Target, the flagellar secretion chaperone FliS from Gammaproteobacteria: MSYSAGRATQAYASVGAQSQVSAASPHRLIQLLMDGALARLAIAKGHMQRREVPQKVTAVNRTMSIIDGLRMSLDHSIDSSMSDNLENLYDYMNRRLLLANINNDIGGLDEVSSLLRELKEAWDAIPSGLQGADSNSESLTAVTM

Starting binder, an 80-residue minibinder: SSKKKLKLEVKKEMQGYPESVREYLESDDDDDEEELEKAVDDFIEFLKSKGVKFLGGGDEEKQKKVIRILLRELKDILKQ

Here is the predicted structure of the unmutated complex.
């Protein structure tokens, strides 16, 4: 029954197309930025603990760049109160990282990592039906399309 | 382990990206500004074709900055 193999192939193609659309969604792109920032913070902490100053500075600066990307992704026209709060939080994170970098303050890296992890947990918890254009409410998130 | 998972996810997801974006992400040359800017422009067109509203509330210059940051991070994730 070679005709059955054609139908199975078609089902996989349809799933693949849906997967690719989801992989480029605004929700997924924000997830990737958050994961990148967390990864860079872990790298920076390791370098700071080992007193590898140039590598630590590079990793902290990359983290701050990613947080700037998260800040620039905010859309204040959708929920300006939430977007303003998140912008202030991202600004705080970058001020904290600057001081932690100058003072070799591991506690500052841990604080920003904890804040980012909390944001990521909330972001990841948004049901997939609410992540796209058909969602009735994205009120828990100010980071949007 | 969680770094390895993220790298594998990005490798899988990037197969659906435009050719210029995949070429930038797989390139060994980190300083090719022209290749990056072409990838940024093509990724923005790709997002538009999928109905993705612009990150940054429709500000085209912010959108380019965000996508540039994203593509650089994806490239670094793939190098890990």
């Amino acid at each position: 029954m070679s005709y059955s193999a054609g139908r199975a192939t078609q089902a996989y193609a349809s799933v693949g197309a849906q997967s690719q659309v989801s992989a480029a969604s605004p929700h997924r792109l924000i997830q990737l930025l958050m994961d990148g920032a967390l990864a860079r913070l872990a790298i920076a902490k390791g370098h700071m603990q080992r007193r590898e100053v140039p590598q630590k500075v590079t990793a902290v600066n990359r983290t701050m760049s990613i947080i700037d990307g998260l800040r620039m992704s905010l859309d204040h026209s959708i929920d300006s109160s939430m977007s303003d709060n998140l912008e202030n939080l991202y600004d705080y994170m970058n001020r904290r990282l600057l001081l932690a970098n100058i003072n070799n303050d591991i506690g500052g890296l841990d604080e920003v990592s904890s804040l980012l992890r909390e944001l990521k947990e909330a972001w990841d918890a948004i049901p997939s039906g609410l992540q796209g254009a058909d969602s009735n409410s994205e009120s828990l998130t100010a980071v949007t399309m | 382990s969680s770094k390895k998972k993220l790298k594998l996810e990005v490798k899988k997801e990037m197969q659906g990206y435009p050719e210029s974006v995949r070429e930038y992400l797989e390139s060994d040359d980190d300083d090719d500004e022209e290749e990056l800017e072409k990838a940024v422009d093509d990724f923005i067109e790709f997002l538009k074709s999928k109905g993705v509203k612009f990150l940054g509330g429709g500000d085209e210059e912010k959108q380019k900055k965000v996508i540039r940051i994203l593509l650089r991070e994806l490239k670094d994730i793939l190098k890990q």

The site was a mostly helical face of FliS. Its nonpolar part included Val21, Ala23, Ala24, Pro26, Leu29, Ile30, Leu32, Leu33, Ile66 and Met72, and its charged residues included Arg28, Asp35, Arg40 and Arg62. The starting binder met it with helices 1, 3 and 4 and the loop between the latter two. Binder Phe43, Leu47, Leu70 and Leu74 lay against the target's leucines, Glu9 and Glu13 formed salt bridges with target Arg28, and Glu73 and Asp76 did the same with target Arg40 and Arg62.

All the structures and binding changes described here were computed, and none was observed in an experiment. Each design was built on the running best and compared with it, and every replacement was in the binder.

The first design, Gly56→Pro, was predicted to improve binding. This glycine, in the loop before helix 4, had only grazed target Met72, Ser73, Leu74 and Met145, and the proline made no consistent contact with the target. The contacts therefore did not explain the gain. Proline restricts the backbone far more than glycine, so it may have steadied the loop in a useful shape. This design became the running best.

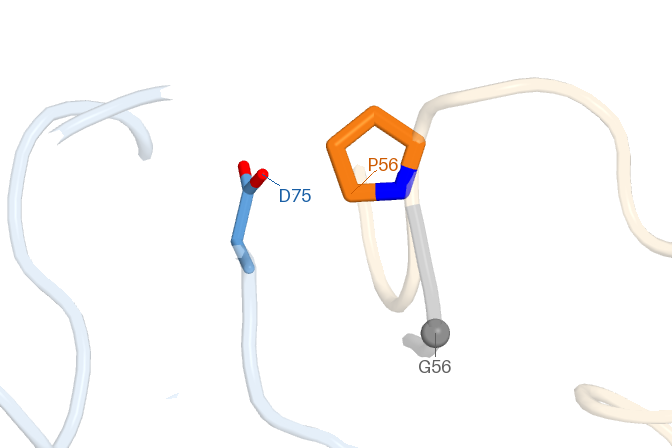
Gly56→Pro near target Asp75, with the old binder overlaid on the new pose, the old residue in gray, the new one in orange and the target's residues in blue. The close-ups each come from a single predicted structure, whose polar contacts are dashed; the text goes by what most predictions agree on, which may be fewer bonds.

With Lys62→Phe, the modelled interface deteriorated sharply. The lysine, on helix 4, had rested against target Met72, whereas the phenylalanine variant could not be placed on the target with confidence. A flexible lysine can lay its carbon chain on a methionine while keeping its charge in water, which a rigid ring cannot imitate. Without a reliable structure, that explanation remained a guess.

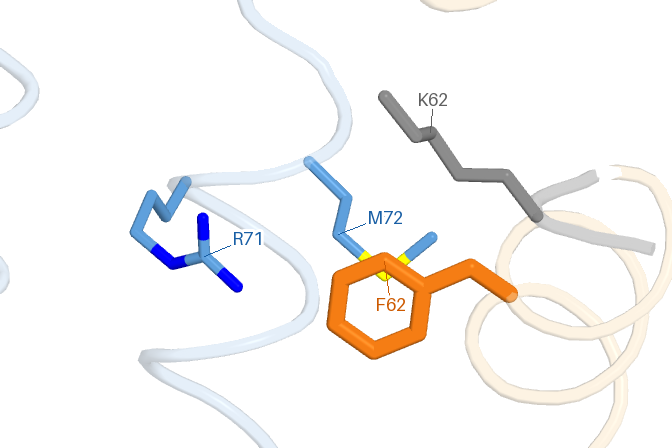
Lys62→Phe, shown with target Arg71 and Met72.

Asp32→Asn together with Phe54→Leu was predicted to weaken binding. Loop position 32 had no lasting target contact with either side chain. Phe54, in the loop after helix 3, had spread across target Pro26, Leu29, Ile30 and Ser73, and the leucine reached only Leu29. That lost coverage was the likelier cause, although this design alone could not separate the two replacements.

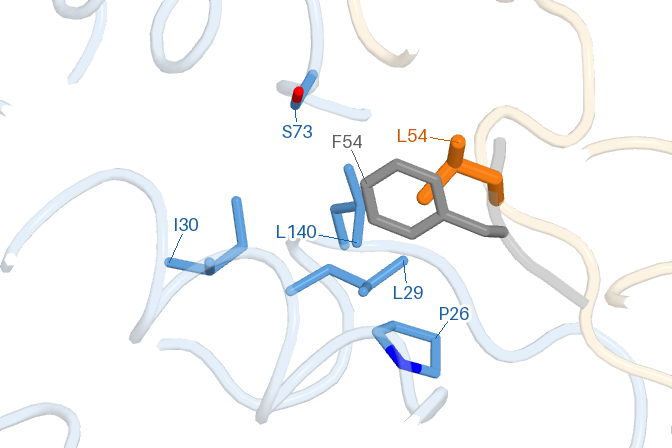
Phe54→Leu among target Pro26, Leu29, Ile30, Ser73 and Leu140.

Pairing Glu9→Arg with Ile69→Val was predicted to impair binding severely. On helix 1, the salt bridge from Glu9 to target Arg28 gave way to two positive side chains lying close together. On helix 4, Ile69 had touched target Ser65 and Ile66, while the shorter valine kept only Ile66. Charge repulsion and reduced packing were both plausible causes, and their shares were unknown.

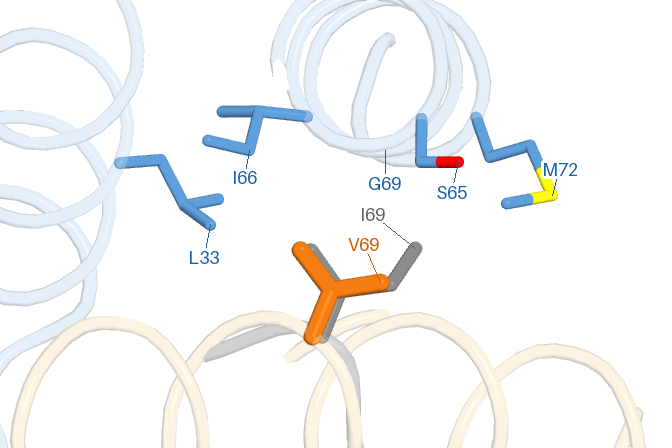
Ile69→Val with target Leu33, Ser65, Ile66, Gly69 and Met72.

Leu70→Met made the modelled interface deteriorate badly. From helix 4, the leucine had nestled against target Leu29, Leu32 and Leu33, but methionine touched only Leu29. Binder Leu6 also lost contact with target Asp35, as did Val66 with target Gly69, and Glu73 stopped lying against target Arg40. Both side chains are hydrophobic, so shape probably mattered, with branched leucine fitting this cluster better than a slender, flexible chain.

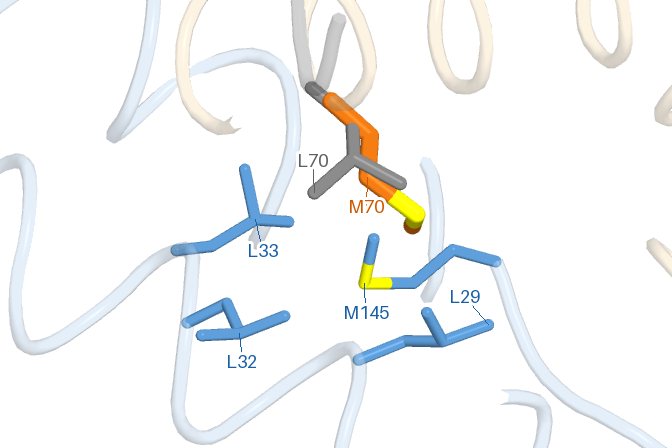
Leu70→Met beside target Leu29, Leu32, Leu33 and Met145.

For Leu47→Ile, on helix 3, the prediction was weaker binding. Leucine had contacted target Ala24 and Leu29, whereas isoleucine merely brushed Ala24, and binder Val66 again lost target Gly69. The two residues are isomers, but isoleucine branches closer to the backbone, which seemingly left it unable to reach Leu29. Even a conservative replacement can move bulk away from where it is needed.

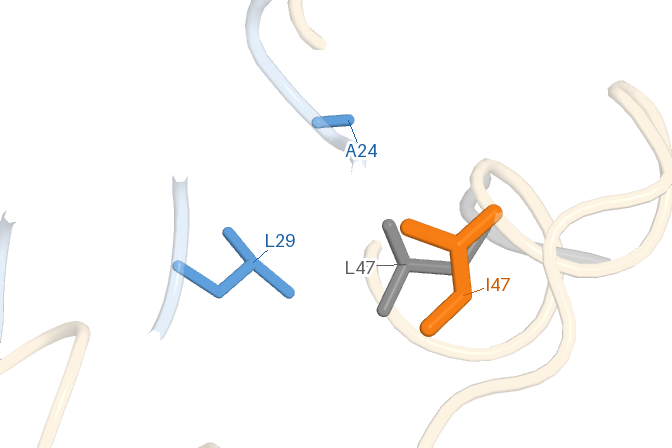
Leu47→Ile next to target Ala24 and Leu29.

Lys50→Phe, further along helix 3, was predicted to weaken binding greatly. The lysine had made no regular contact with the target, and the ring settled against target Gln20 and Val21. Meanwhile, binder Val66 lost target Gly69, and Glu73 no longer lay against target Arg40. These changes did not clearly account for so large a drop, though the ring may have been too bulky for this edge of the site.

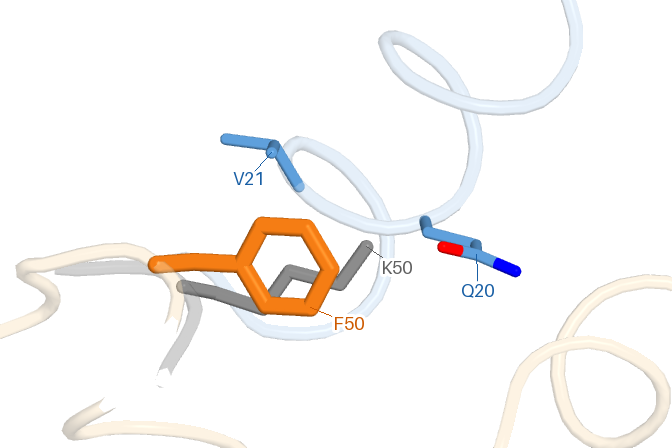
Lys50→Phe with target Gln20 and Val21.

After Glu13→Leu, on helix 1, the modelled interface deteriorated steeply. Leucine preserved the glutamate's contact with target Ala23 but could not form its salt bridge with target Arg28. Binder Pro56 picked up target Asp75, while Leu6, Leu47 and Leu70 lost target Asp35, Leu29 and Leu32, respectively. The charge pair may therefore have helped to seat the binder as a whole.

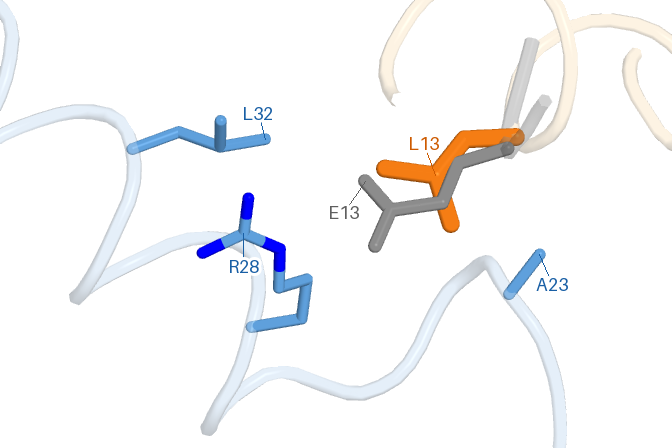
Glu13→Leu near target Ala23, Arg28 and Leu32.

A design combining Glu19→Lys and Phe54→Leu was predicted to impair binding. Position 19, on helix 2, had no stable contact with the target before or after its charge was reversed. Leu54 once more held on to target Leu29 and gave up Pro26, Ile30 and Ser73. Seeing the same loss alongside a different second replacement added to the suspicion that the ring mattered.

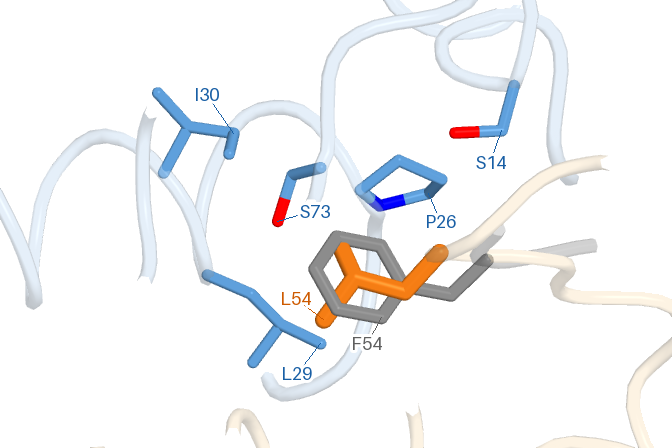
Phe54→Leu with target Ser14, Pro26, Leu29, Ile30 and Ser73.

Glu13→His was predicted to weaken binding drastically. The glutamate had touched target Ala23 and paired with target Arg28, but the histidine variant yielded no trustworthy arrangement of the complex, so its contacts could not be read. Histidine is polar, yet like leucine it lacks a negative charge. Together, the two results suggested that position 13 needed an acid facing Arg28.

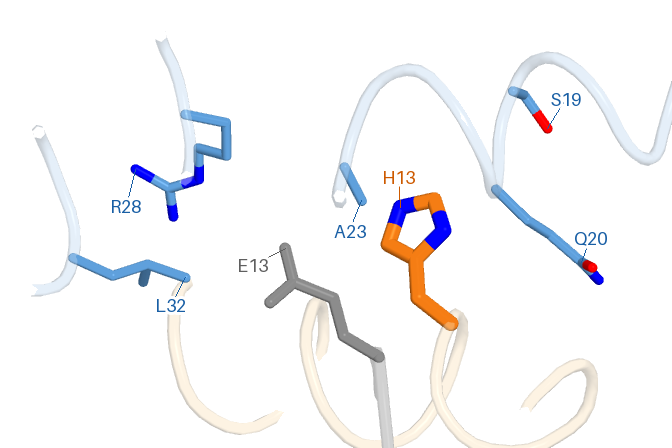
Glu13→His, shown with target Ser19, Gln20, Ala23, Arg28 and Leu32.

With Lys50→Leu and Leu74→Ile, the modelled interface improved. Leu50 reached target Val21, where lysine had made no regular contact, and position 74 on helix 4 stayed against target Leu32. Leucine may have offered Val21 a nonpolar partner without the bulk of phenylalanine, but neither replacement was tested alone, so the credit belonged to the pair.

Binder Phe46 lost target Ala24, Val66 lost target Gly69, and Glu73 ceased to lie against target Arg40. The latter two losses had also accompanied Lys50→Phe, so they were evidently a poor guide to the outcome. Both replacements joined Pro56 in the running best.

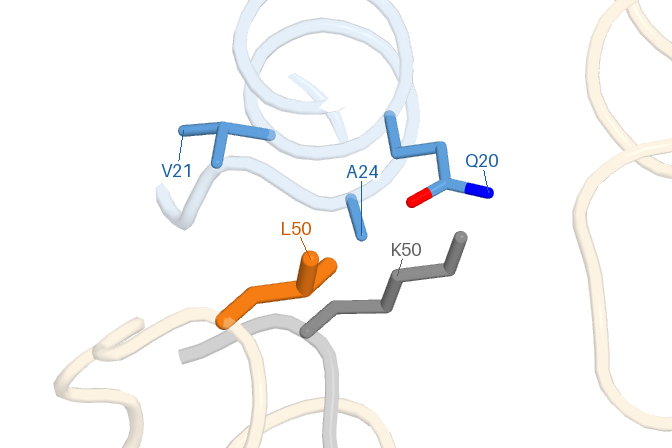
Lys50→Leu beside target Gln20, Val21 and Ala24.

Phe54→Leu on its own was predicted to weaken binding. In this background the ring had covered target Pro26, Leu29 and Ile30, and leucine retained just Leu29. A new contact between binder Pro56 and target Asp75 did not make up the difference. This design isolated the replacement and supported the inference that the patch suited a broad aromatic side chain.

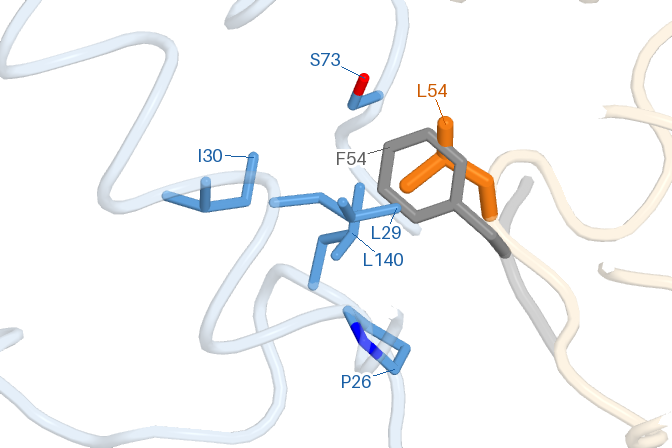
Phe54→Leu against target Pro26, Leu29, Ile30, Ser73 and Leu140.

Glu73→Trp plus Ile77→Gln caused the modelled interface to deteriorate markedly. Glu73, on helix 4, had lain against target Gly36 and Ile66 and formed a salt bridge with target Arg62. Tryptophan kept Gly36 and Ile66, added target Leu32 and Asp35, and hydrogen-bonded to the backbone of Leu32. However, the salt bridge disappeared, and binder Ile74 lost its own hold on Leu32.

One turn along, Ile77 had skimmed target Leu32, whereas glutamine skimmed target Ala39 and Arg40. The extra tryptophan contacts may have been poor compensation for a charge pair, though the glutamine could also have contributed.

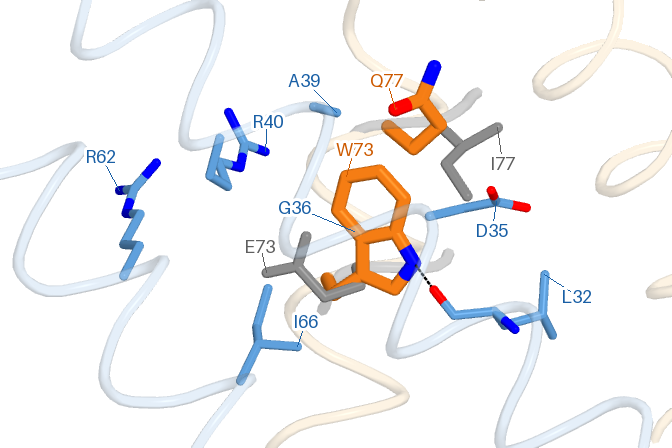
Glu73→Trp and Ile77→Gln with target Leu32, Asp35, Gly36, Ala39, Arg40, Arg62 and Ile66.

Leu55→Val was predicted to strengthen binding. The loop leucine had leaned on target Ser73, while valine only lightly touched Ser73 and Met72, and neighboring binder Pro56 gained target Asp75. That contact had also appeared in poorer designs, so it was not a sufficient explanation. Perhaps the smaller side chain let the loop settle more comfortably. Val55 was carried into the running best.

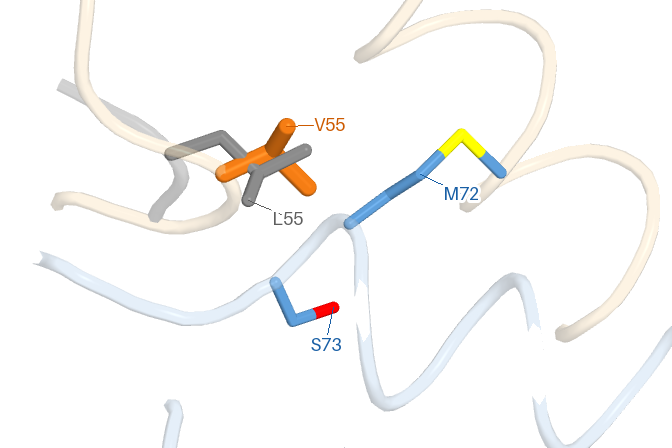
Leu55→Val near target Met72 and Ser73.

Leu50→Tyr with Leu70→Phe was predicted to impair binding heavily. The binder shifted on the target, and position 50 moved from target Gln20 and Val21 to Ala23, Ser25 and Pro26. Phe70 kept target Leu33 but exchanged Leu29 for Gly69.

Binder Glu13 still touched target Arg28 and gained a hydrogen bond to target Ser25, but it lost the salt bridge and its contact with Ala23. Binder Tyr17 lost its hydrogen bond to the backbone of Ala23, while Val10 met target Leu32. Either ring might have forced the shift, since both positions had already responded badly to a different bulky or differently shaped side chain.

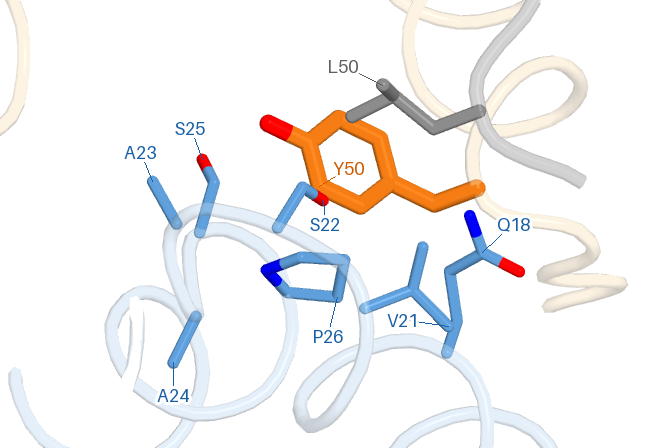
Leu50→Tyr with target Gln18, Val21, Ser22, Ala23, Ala24, Ser25 and Pro26.

Glu26→Leu left predicted binding essentially unchanged. Neither side chain at this helix 2 position made a sustained contact with the target, so the added hydrophobic surface presumably had no partner there. The running best kept its glutamate.

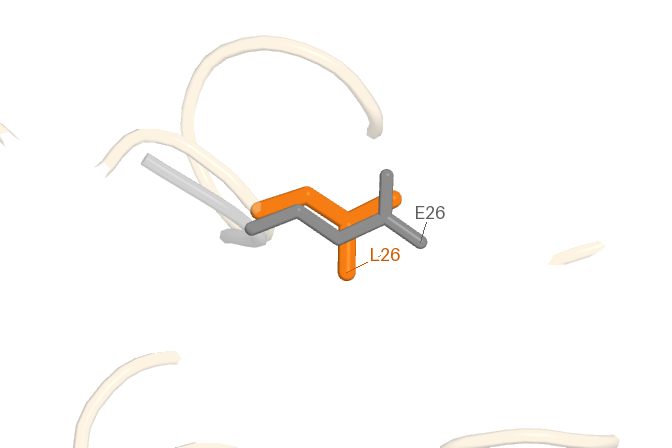
Glu26→Leu, with no target residue near enough to be drawn.

The best design overall carried Lys50→Leu, Leu55→Val, Gly56→Pro and Leu74→Ile. It was predicted to bind far better than the starting binder, and its interface was modelled with confidence.

Final binder: SSKKKLKLEVKKEMQGYPESVREYLESDDDDDEEELEKAVDDFIEFLKSLGVKFVPGGDEEKQKKVIRILLREIKDILKQ

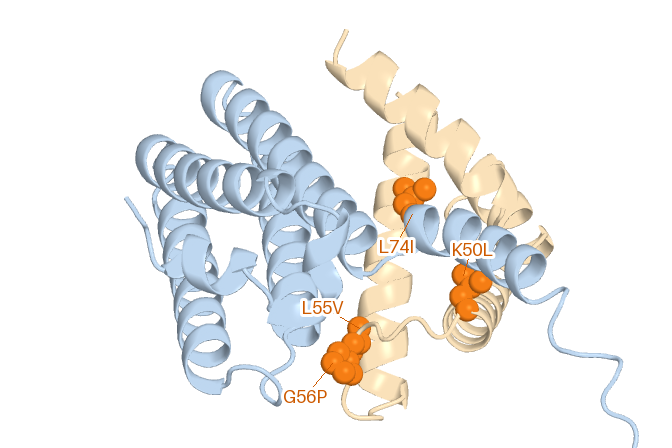
The whole final complex, with the target in pale blue, the binder in pale orange and the side chains that differ from the start as orange spheres.

Against FliS, the predictions favored a closely fitted hydrophobic center. That meant binder Leu47 reaching target Leu29, Leu70 against target Leu29 and Leu33, and an aromatic Phe54 spanning target Pro26, Leu29 and Ile30. Leu50 beside target Val21 and Ile74 beside target Leu32 were favored as a pair. The loop did better with a small branched residue at 55 and proline at 56, and Lys62 was best left against target Met72.

Around that center, the predictions favored acids facing the target's arginines, with binder Glu9 and Glu13 at Arg28, and Glu73 and Asp76 at Arg40 and Arg62. The evidence was clearest for Glu13, since Glu9 and Glu73 were changed only in combinations and Asp76 was never varied. The things to avoid were removing or reversing those charges, putting aromatic rings at 50 or 62, shrinking Phe54, and assuming that any hydrophobic residue could stand in for leucine at 47 or 70.